Target sequence, a DUF1273 family protein from Bacillota: MCGTKSCAILGHNPMRFAWGFDEEAAECHDMKMELAQQIMVLRQQGVTHFSVACDYGVGLYAAELINVLRDNDPELMLFCVTPYEEQSTKWTPELRERYFDMLVKCTHMTAVYTHKQPDAQLKAYRTIIRQTDMVLAVYDPASARGDDTDKAVSYVRELHRPMLMIHPDTLKTTYSCVEV

Starting binder, a 94-residue minibinder: SQAQKMFELRRAERVLLGVGKKLFKVIRKIKRMLRTGKYTEKELKDAFEERDFLQEQLAEAFDYFVDAAEDAGDLAAIPEAIQELEDLAASDDD

Backbone model:
């Protein structure tokens, strides 16, 4: 491996954020701005490959930010791993349009399953973690309750992947490993 | 710590009530559409899909809220939140 070129992006389910599903909230806007800034810092450090597990939260937000950045940066690549092919069928019309726009614009997409399975989201997280050199997470470890994101972060630690964490409330960024 | 547990309970409550408010707003919109007959087939379908999505979100938000209330030892928060949701369901949208 020639160095750090790839990053998986994941985070808490939106119901774990103070703003929940209200993307119009100032706090959500501030978190998205910090997420964009960290993506750009990683790009300056040589990271060009970004992977998301295609949740309707942080994964979707990151994918949209990266696709905007890709308009003027042809070296940026977005890889989408969906939990299953039918994932967005029961999302709102707005979220479905954003989901399909993400997939149409991304560099490459794959699906873990054809149909919904109980472990689909966790396996999508584990897939993007396994295939990348580091992780960028919107995550508060003090809020862990054993959901799929918590299990995904535990997997990052098992694999000793460098992890950059944005705290969803303070936006303070911390590192679990030294510089890459 | 107990302070962290109370913080997470209040966060979970805010999310729950926010989702409830959105859900009941969509339900009132559907009722207006059906009462007046002023809608396209796509508009009605989209509104029902939004309602179904928000119902799932409410159920998940409620589960997180109950877990947070139990963890914080504040079980009285549960019937209080249910009453607030019932009040939101009954309110007229000015």
């Amino acid at each position: 491996m020639c160095g750090t070129k790839s990053c998986a992006i994941l985070g808490h389910n939106p119901m774990r954020f103070a703003w929940g599903f209200d993307e119009e909230a100032a706090e959500c806007h501030d978190m998205k701005m910090e997420l964009a800034q960290q993506i750009m810092v990683l790009r300056q450090q040589g990271v060009t490959h970004f992977s998301v597990a295609c949740d309707y939260g942080v994964g979707l937000y990151a994918a949209e930010l990266i696709n905007v950045l890709r308009d003027n940066d042809p070296e940026l690549m977005l890889f989408c791993v969906t939990p299953y092919e039918e994932q967005s069928t029961k999302w709102t019309p707005e979220l479905r349009e954003r989901y399909f726009d993400m997939l149409v614009k991304c560099t490459h997409m794959t699906a873990v399953y054809t149909h919904k399975q109980p472990d689909a989201q966790l396996k999508a997280y584990r897939t993007i973690i396994r295939q990348t050199d580091m992780v960028l997470a919107v995550y508060d470890p003090a809020s862990a309750r054993g959901d799929d994101t918590d299990k995904a972060v535990s997997y990052v630690r098992e694999l000793h992947r460098p992890m950059l964490m944005i705290h969803p409330d303070t936006l303070k960024t911390t590192y679990s490993c030294v510089e890459v | 710590s107990q302070a962290q547990k109370m913080f997470e309970l209040r966060r979970a409550e805010r999310v729950l009530l926010g989702v409830g408010k959105k859900l009941f707003k969509v339900i009132r919109k559907i009722k207006r559409m059906l009462r007046t007959g002023k809608y396209t087939e796509k508009e009605l379908k989209d509104a029902f899909e939004e309602r179904d999505f928000l119902q799932e979100q409410l159920a998940e938000a409620f589960d997180y809220f109950v877990d947070a209330a139990e963890d914080a030892g504040d079980l009285a928060a549960i019937p209080e939140a249910i009453q607030e949701l019932e009040d939101l369901a009954a309110s007229d949208d000015d």

The binder meets the target with two helices. Helix 1 lies against the target's Met15 to Phe21 stretch and reaches Ser143 and Asp169. Helix 2 runs from the target's Trp91 to Arg96 patch, past Tyr56, Phe21 and Met15, to Arg145. All structures and binding effects described here are computed, not measured at the bench. Each variant is compared with the baseline, the best design up to that point.

K22H replaces a helix 1 lysine that only grazes the target's Phe21 and Asp22. Swapped into the starting design, it does not alter predicted binding and is not kept. The histidine finds no lasting contact, so this position probably contributes little.

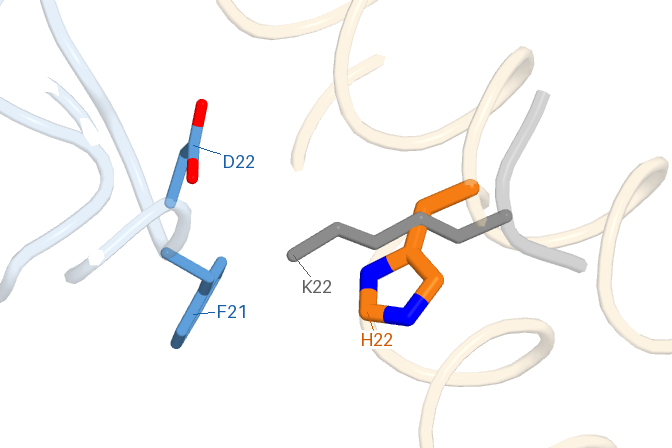
K22H beside target Phe21 and Asp22, with the old side chain in gray, the new one in orange and target residues in blue. In every panel, a dashed line is a polar contact in that particular model; a bond that most other predictions lack is treated as absent in the text.

R11V replaces a helix 1 arginine that hydrogen-bonds to the target's Arg16 backbone, rests against Phe17 and Ala18, and forms a salt bridge with Asp169. In the model, the substitution seems unfavorable to binding. No reliable bound arrangement emerges, plausibly because a short, nonpolar valine can supply neither polar interaction.

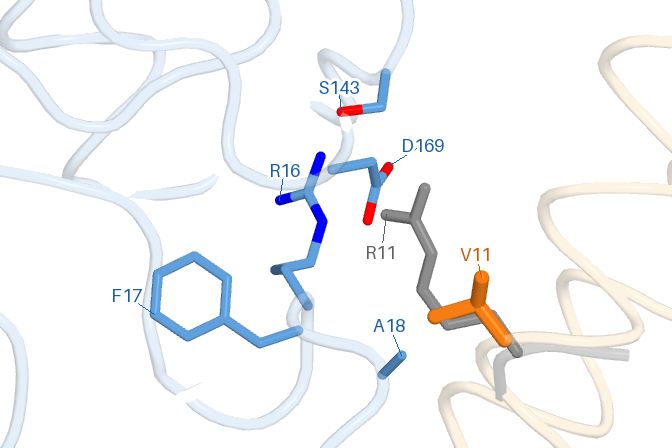
R11V with target Arg16, Phe17, Ala18, Ser143 and Asp169.

E8Y changes a helix 1 glutamate that touches and hydrogen-bonds to the target's Ser143. The prediction suggests better binding, and this variant becomes the baseline. The tyrosine lies against target Ala142 and Ser143 and hydrogen-bonds to Asp140. Its ring likely covers more surface while reaching an acidic partner that glutamate would repel.

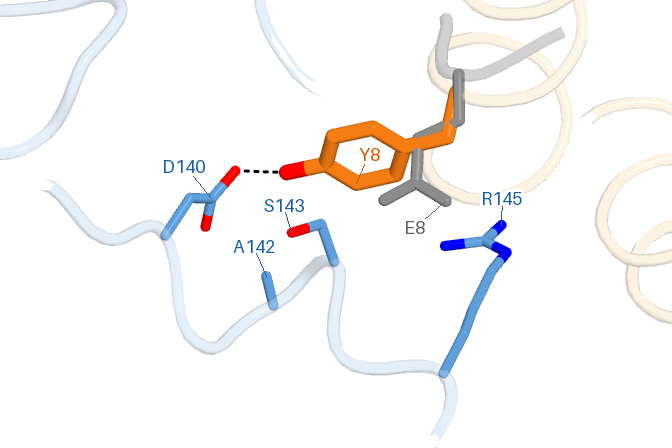
E8Y with target Asp140, Ala142, Ser143 and Arg145.

Y8Q exchanges that tyrosine, with its contacts to target Asp140, Ala142 and Ser143, for glutamine. The change severely impairs predicted binding, and the binder can no longer be placed with confidence. Glutamine and glutamate can both form hydrogen bonds, so tyrosine's advantage probably lies in its ring and reach.

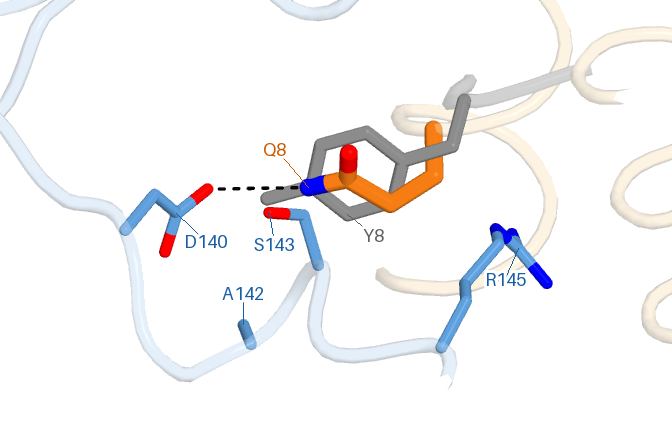
Y8Q with target Asp140, Ala142, Ser143 and Arg145.

R11D reverses the charge of the binder arginine that engages target Arg16, Phe17, Ala18 and Asp169. It appears highly unfavorable to modelled binding, and the resulting complex is uncertain. Aspartate lacks arginine's reach and would put negative charge near the target's Asp169, which may explain why it fares worse than valine.

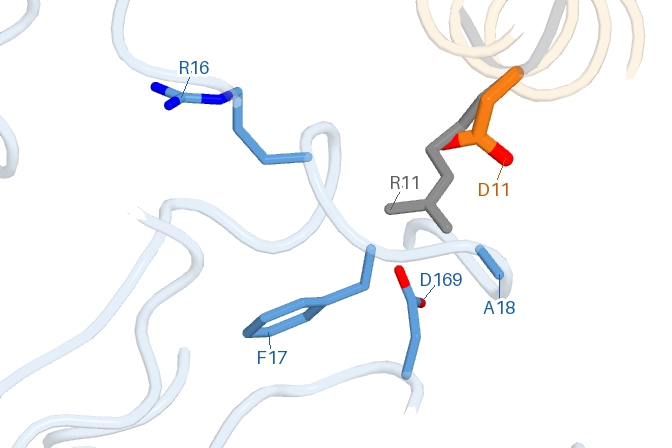
R11D laid onto the baseline's pose, with target Arg16, Phe17, Ala18 and Asp169.

A61T enlarges a helix 2 alanine that just brushes the target's Met15. The calculation points to much better binding, and the substitution joins E8Y in the baseline. The threonine itself only skims target Met15 and Phe21. Elsewhere, binder Val15 gains contact with target Phe21 and binder Tyr64 hydrogen-bonds to target Arg145, while binder Gln57 loses its hydrogen bond to target Tyr56 and binder Glu60 leaves target Met15. The helices may settle more snugly, but the contacts do not explain so large a gain.

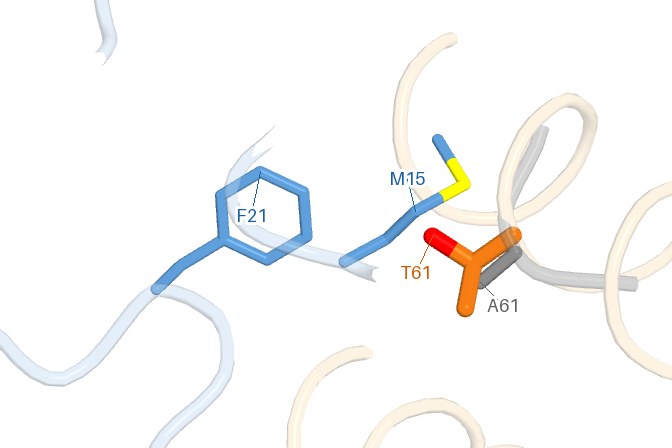
A61T with target Met15 and Phe21.

F53L alters a helix 2 phenylalanine nestled among the target's Tyr56, Trp91, Thr92 and Leu95. Placed in the baseline, it weakens predicted binding. Leucine retains only the Thr92 contact, and binder Val15 slips off target Phe21. This largely hydrophobic patch seems to need the breadth of an aromatic ring.

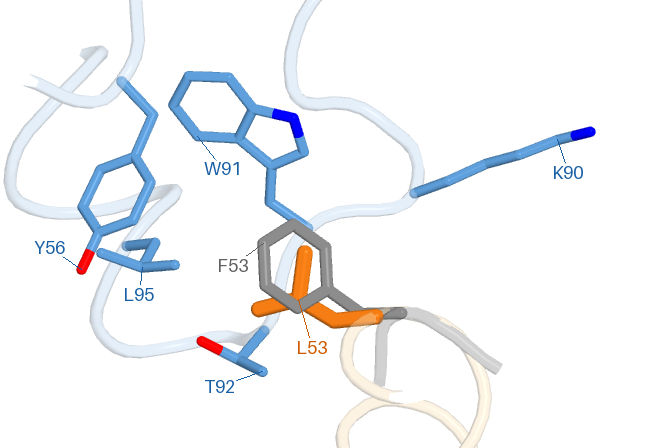
F53L with target Tyr56, Lys90, Trp91, Thr92 and Leu95.

D71Q neutralizes a helix 2 aspartate that, in this baseline, hardly reaches the target's Arg145. It seems inconsequential for computed binding and is not carried forward. The glutamine makes no stable contact, and target Arg145 trades its hydrogen bond with binder Tyr64 for a salt bridge with binder Asp67, which may compensate.

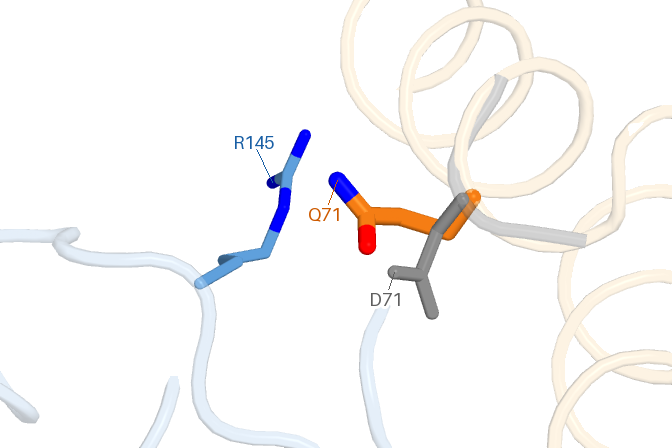
D71Q with target Arg145.

R11L puts leucine in place of the binder arginine that spans target Arg16, Phe17, Ala18 and Asp169. Modelling suggests poorer binding. Leucine still lies against the first three, but the backbone hydrogen bond and salt bridge are gone. Binder Tyr8 picks up target Arg16, and binder Val15 loses target Met15. Nonpolar packing apparently cannot stand in for arginine's charged tip.

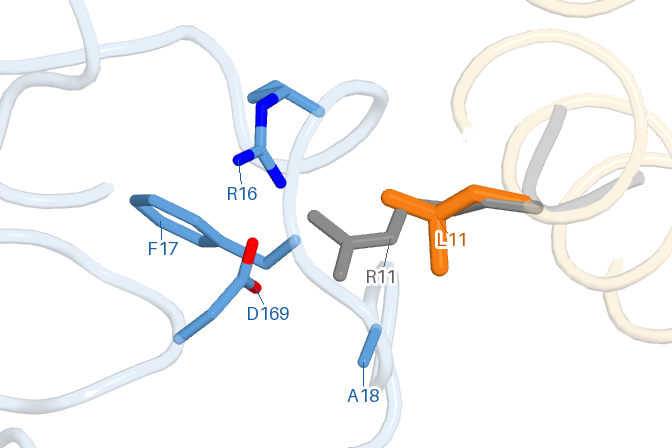
R11L with target Arg16, Phe17, Ala18 and Asp169.

D46E lengthens a helix 2 aspartate that rests on the target's Pro93. The change leaves predicted binding about where it was, so the aspartate stays. Glutamate touches the same proline, suggesting that either length of acid fits.

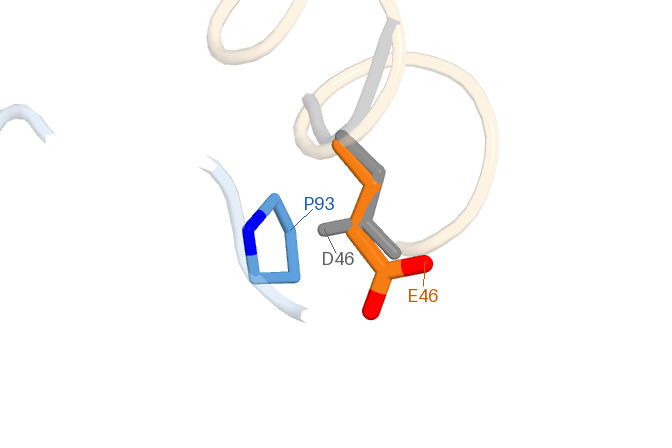
D46E with target Pro93.

T61W introduces tryptophan where the binder's threonine lightly touches target Met15 and Phe21. In the baseline, it appears very damaging to modelled binding. No trustworthy pose results. With threonine ahead of both alanine and tryptophan, the likely picture is a small space that accepts a little extra volume but not a double ring.

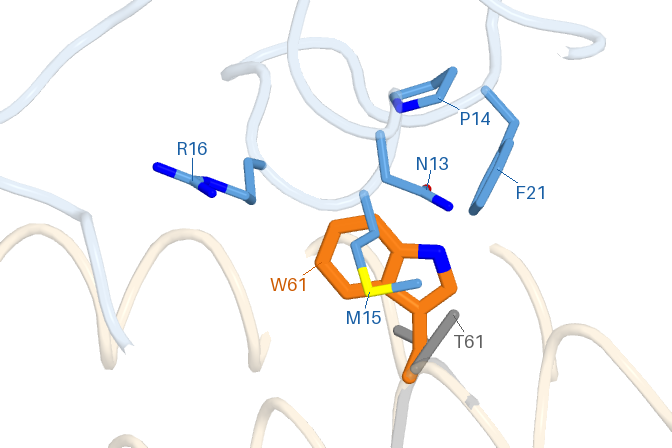
T61W laid onto the baseline's pose, with target Asn13, Pro14, Met15, Arg16 and Phe21.

Q57I replaces a helix 2 glutamine that leans on the target's Phe21. The prediction indicates better binding, and the substitution enters the baseline alongside E8Y and A61T. Isoleucine contacts both Phe21 and Tyr56 of the target, whose rings probably suit a hydrophobic neighbor better than an amide. Binder Glu60 also gains a hydrogen bond to target Tyr56, and binder Asp67 a salt bridge to target Arg145. Binder Val15 loses target Phe21, and binder Tyr64 gives up its hydrogen bond to that arginine.

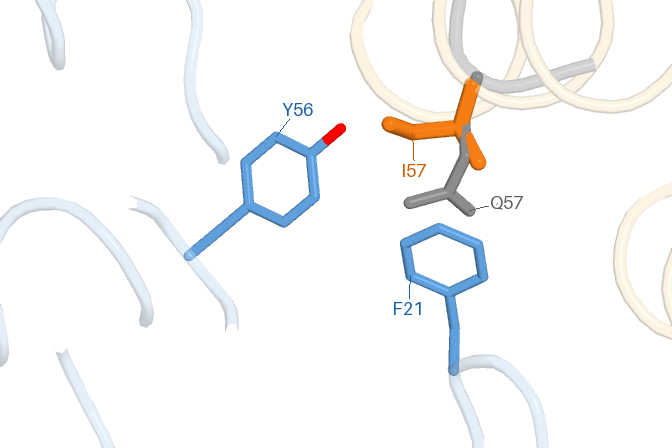
Q57I with target Phe21 and Tyr56.

A68N changes a helix 2 alanine in glancing contact with the target's Arg145. Swapped into the baseline, it sharply reduces predicted binding. The model settles on no convincing complex, so contacts offer no explanation. Asparagine may crowd the target arginine or, being a poorer helix former, unsettle helix 2.

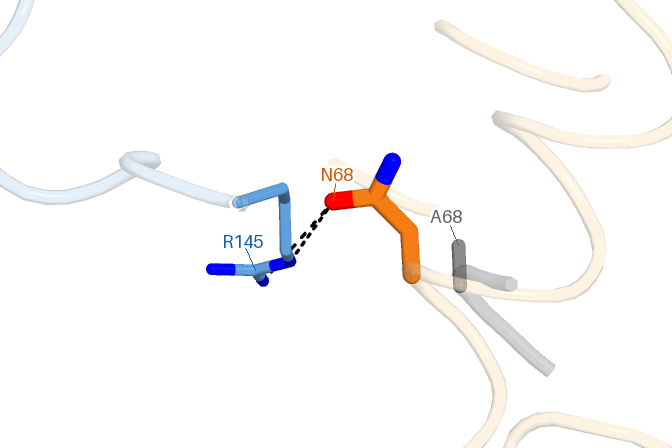
A68N with target Arg145.

D67W replaces a helix 2 aspartate that holds the target's Arg145 through a salt bridge and a backbone hydrogen bond. It seems to make little difference to computed binding and is not adopted. Tryptophan lies against that arginine, while binder Asp71 stops packing there. Contact between the ring and the cation may offset the lost charge pairing.

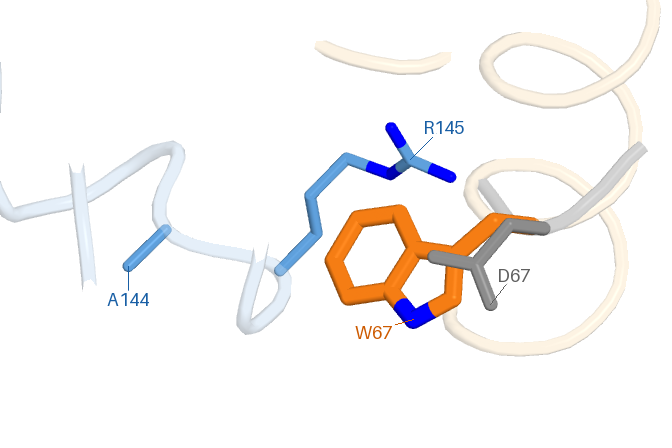
D67W with target Ala144 and Arg145.

D71E extends a binder aspartate that now both touches the target's Arg145 and forms a salt bridge with it. The calculation suggests essentially unchanged binding, and the baseline stands. Glutamate only grazes the arginine, and the salt bridge from binder Asp67 disappears too. These charge pairs are probably worth little, as is common where water can compete.

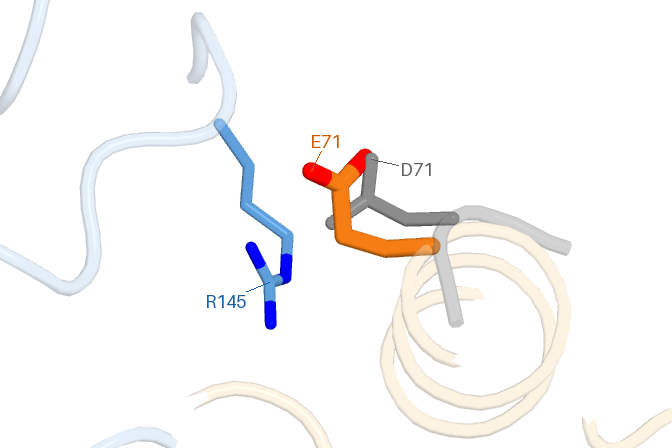
D71E with target Arg145.

Y64F removes the hydroxyl from a helix 2 tyrosine set against the target's Met15, Arg16 and Arg145. The change has no appreciable effect on predicted binding, and tyrosine is retained. Phenylalanine keeps the same neighbors, which implies that the ring provides the packing.

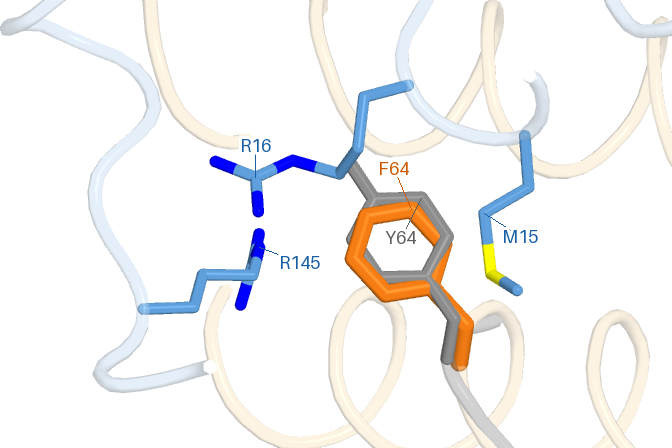
Y64F with target Met15, Arg16 and Arg145.

E60D shortens a helix 2 glutamate that hydrogen-bonds to the target's Tyr56. Placed in the baseline, it appears neutral for modelled binding and is not kept. Aspartate loses the bond and merely brushes target Met15, so that hydrogen bond seems dispensable.

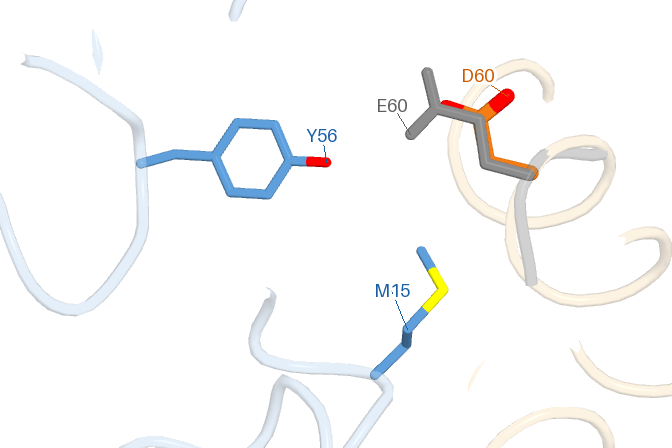
E60D with target Met15 and Tyr56.

The best design of the series carries E8Y, Q57I and A61T. It is predicted to bind far better than the starting design, and its interface is modelled with confidence.

Final sequence: SQAQKMFYLRRAERVLLGVGKKLFKVIRKIKRMLRTGKYTEKELKDAFEERDFLQEILAETFDYFVDAAEDAGDLAAIPEAIQELEDLAASDDD

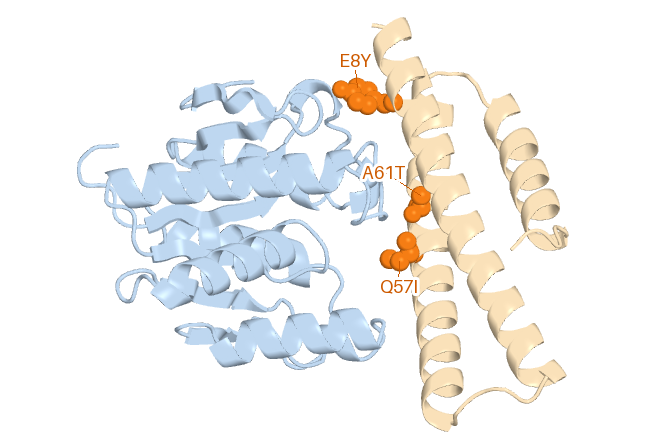
The whole final complex, with the target in pale blue, the binder in pale orange and the binder's Tyr8, Ile57 and Thr61 side chains as orange spheres.

On binder helix 1, the predictions favor tyrosine at position 8, facing target Asp140, Ala142 and Ser143, and arginine at 11, linking the target's Arg16 backbone to Asp169. On helix 2, they favor phenylalanine at 53 for the patch around target Trp91, a hydrophobic isoleucine at 57 against target Phe21 and Tyr56, a compact threonine at 61 and a small alanine at 68. Either tyrosine or phenylalanine serves at 64.

Binder positions 22, 46, 60, 67 and 71 tolerate the substitutions tried, even where a hydrogen bond or salt bridge is lost. The predictions argue against glutamine at 8, aliphatic or acidic residues at 11, trading the ring at 53 for leucine, a bulky residue at 61 and asparagine at 68.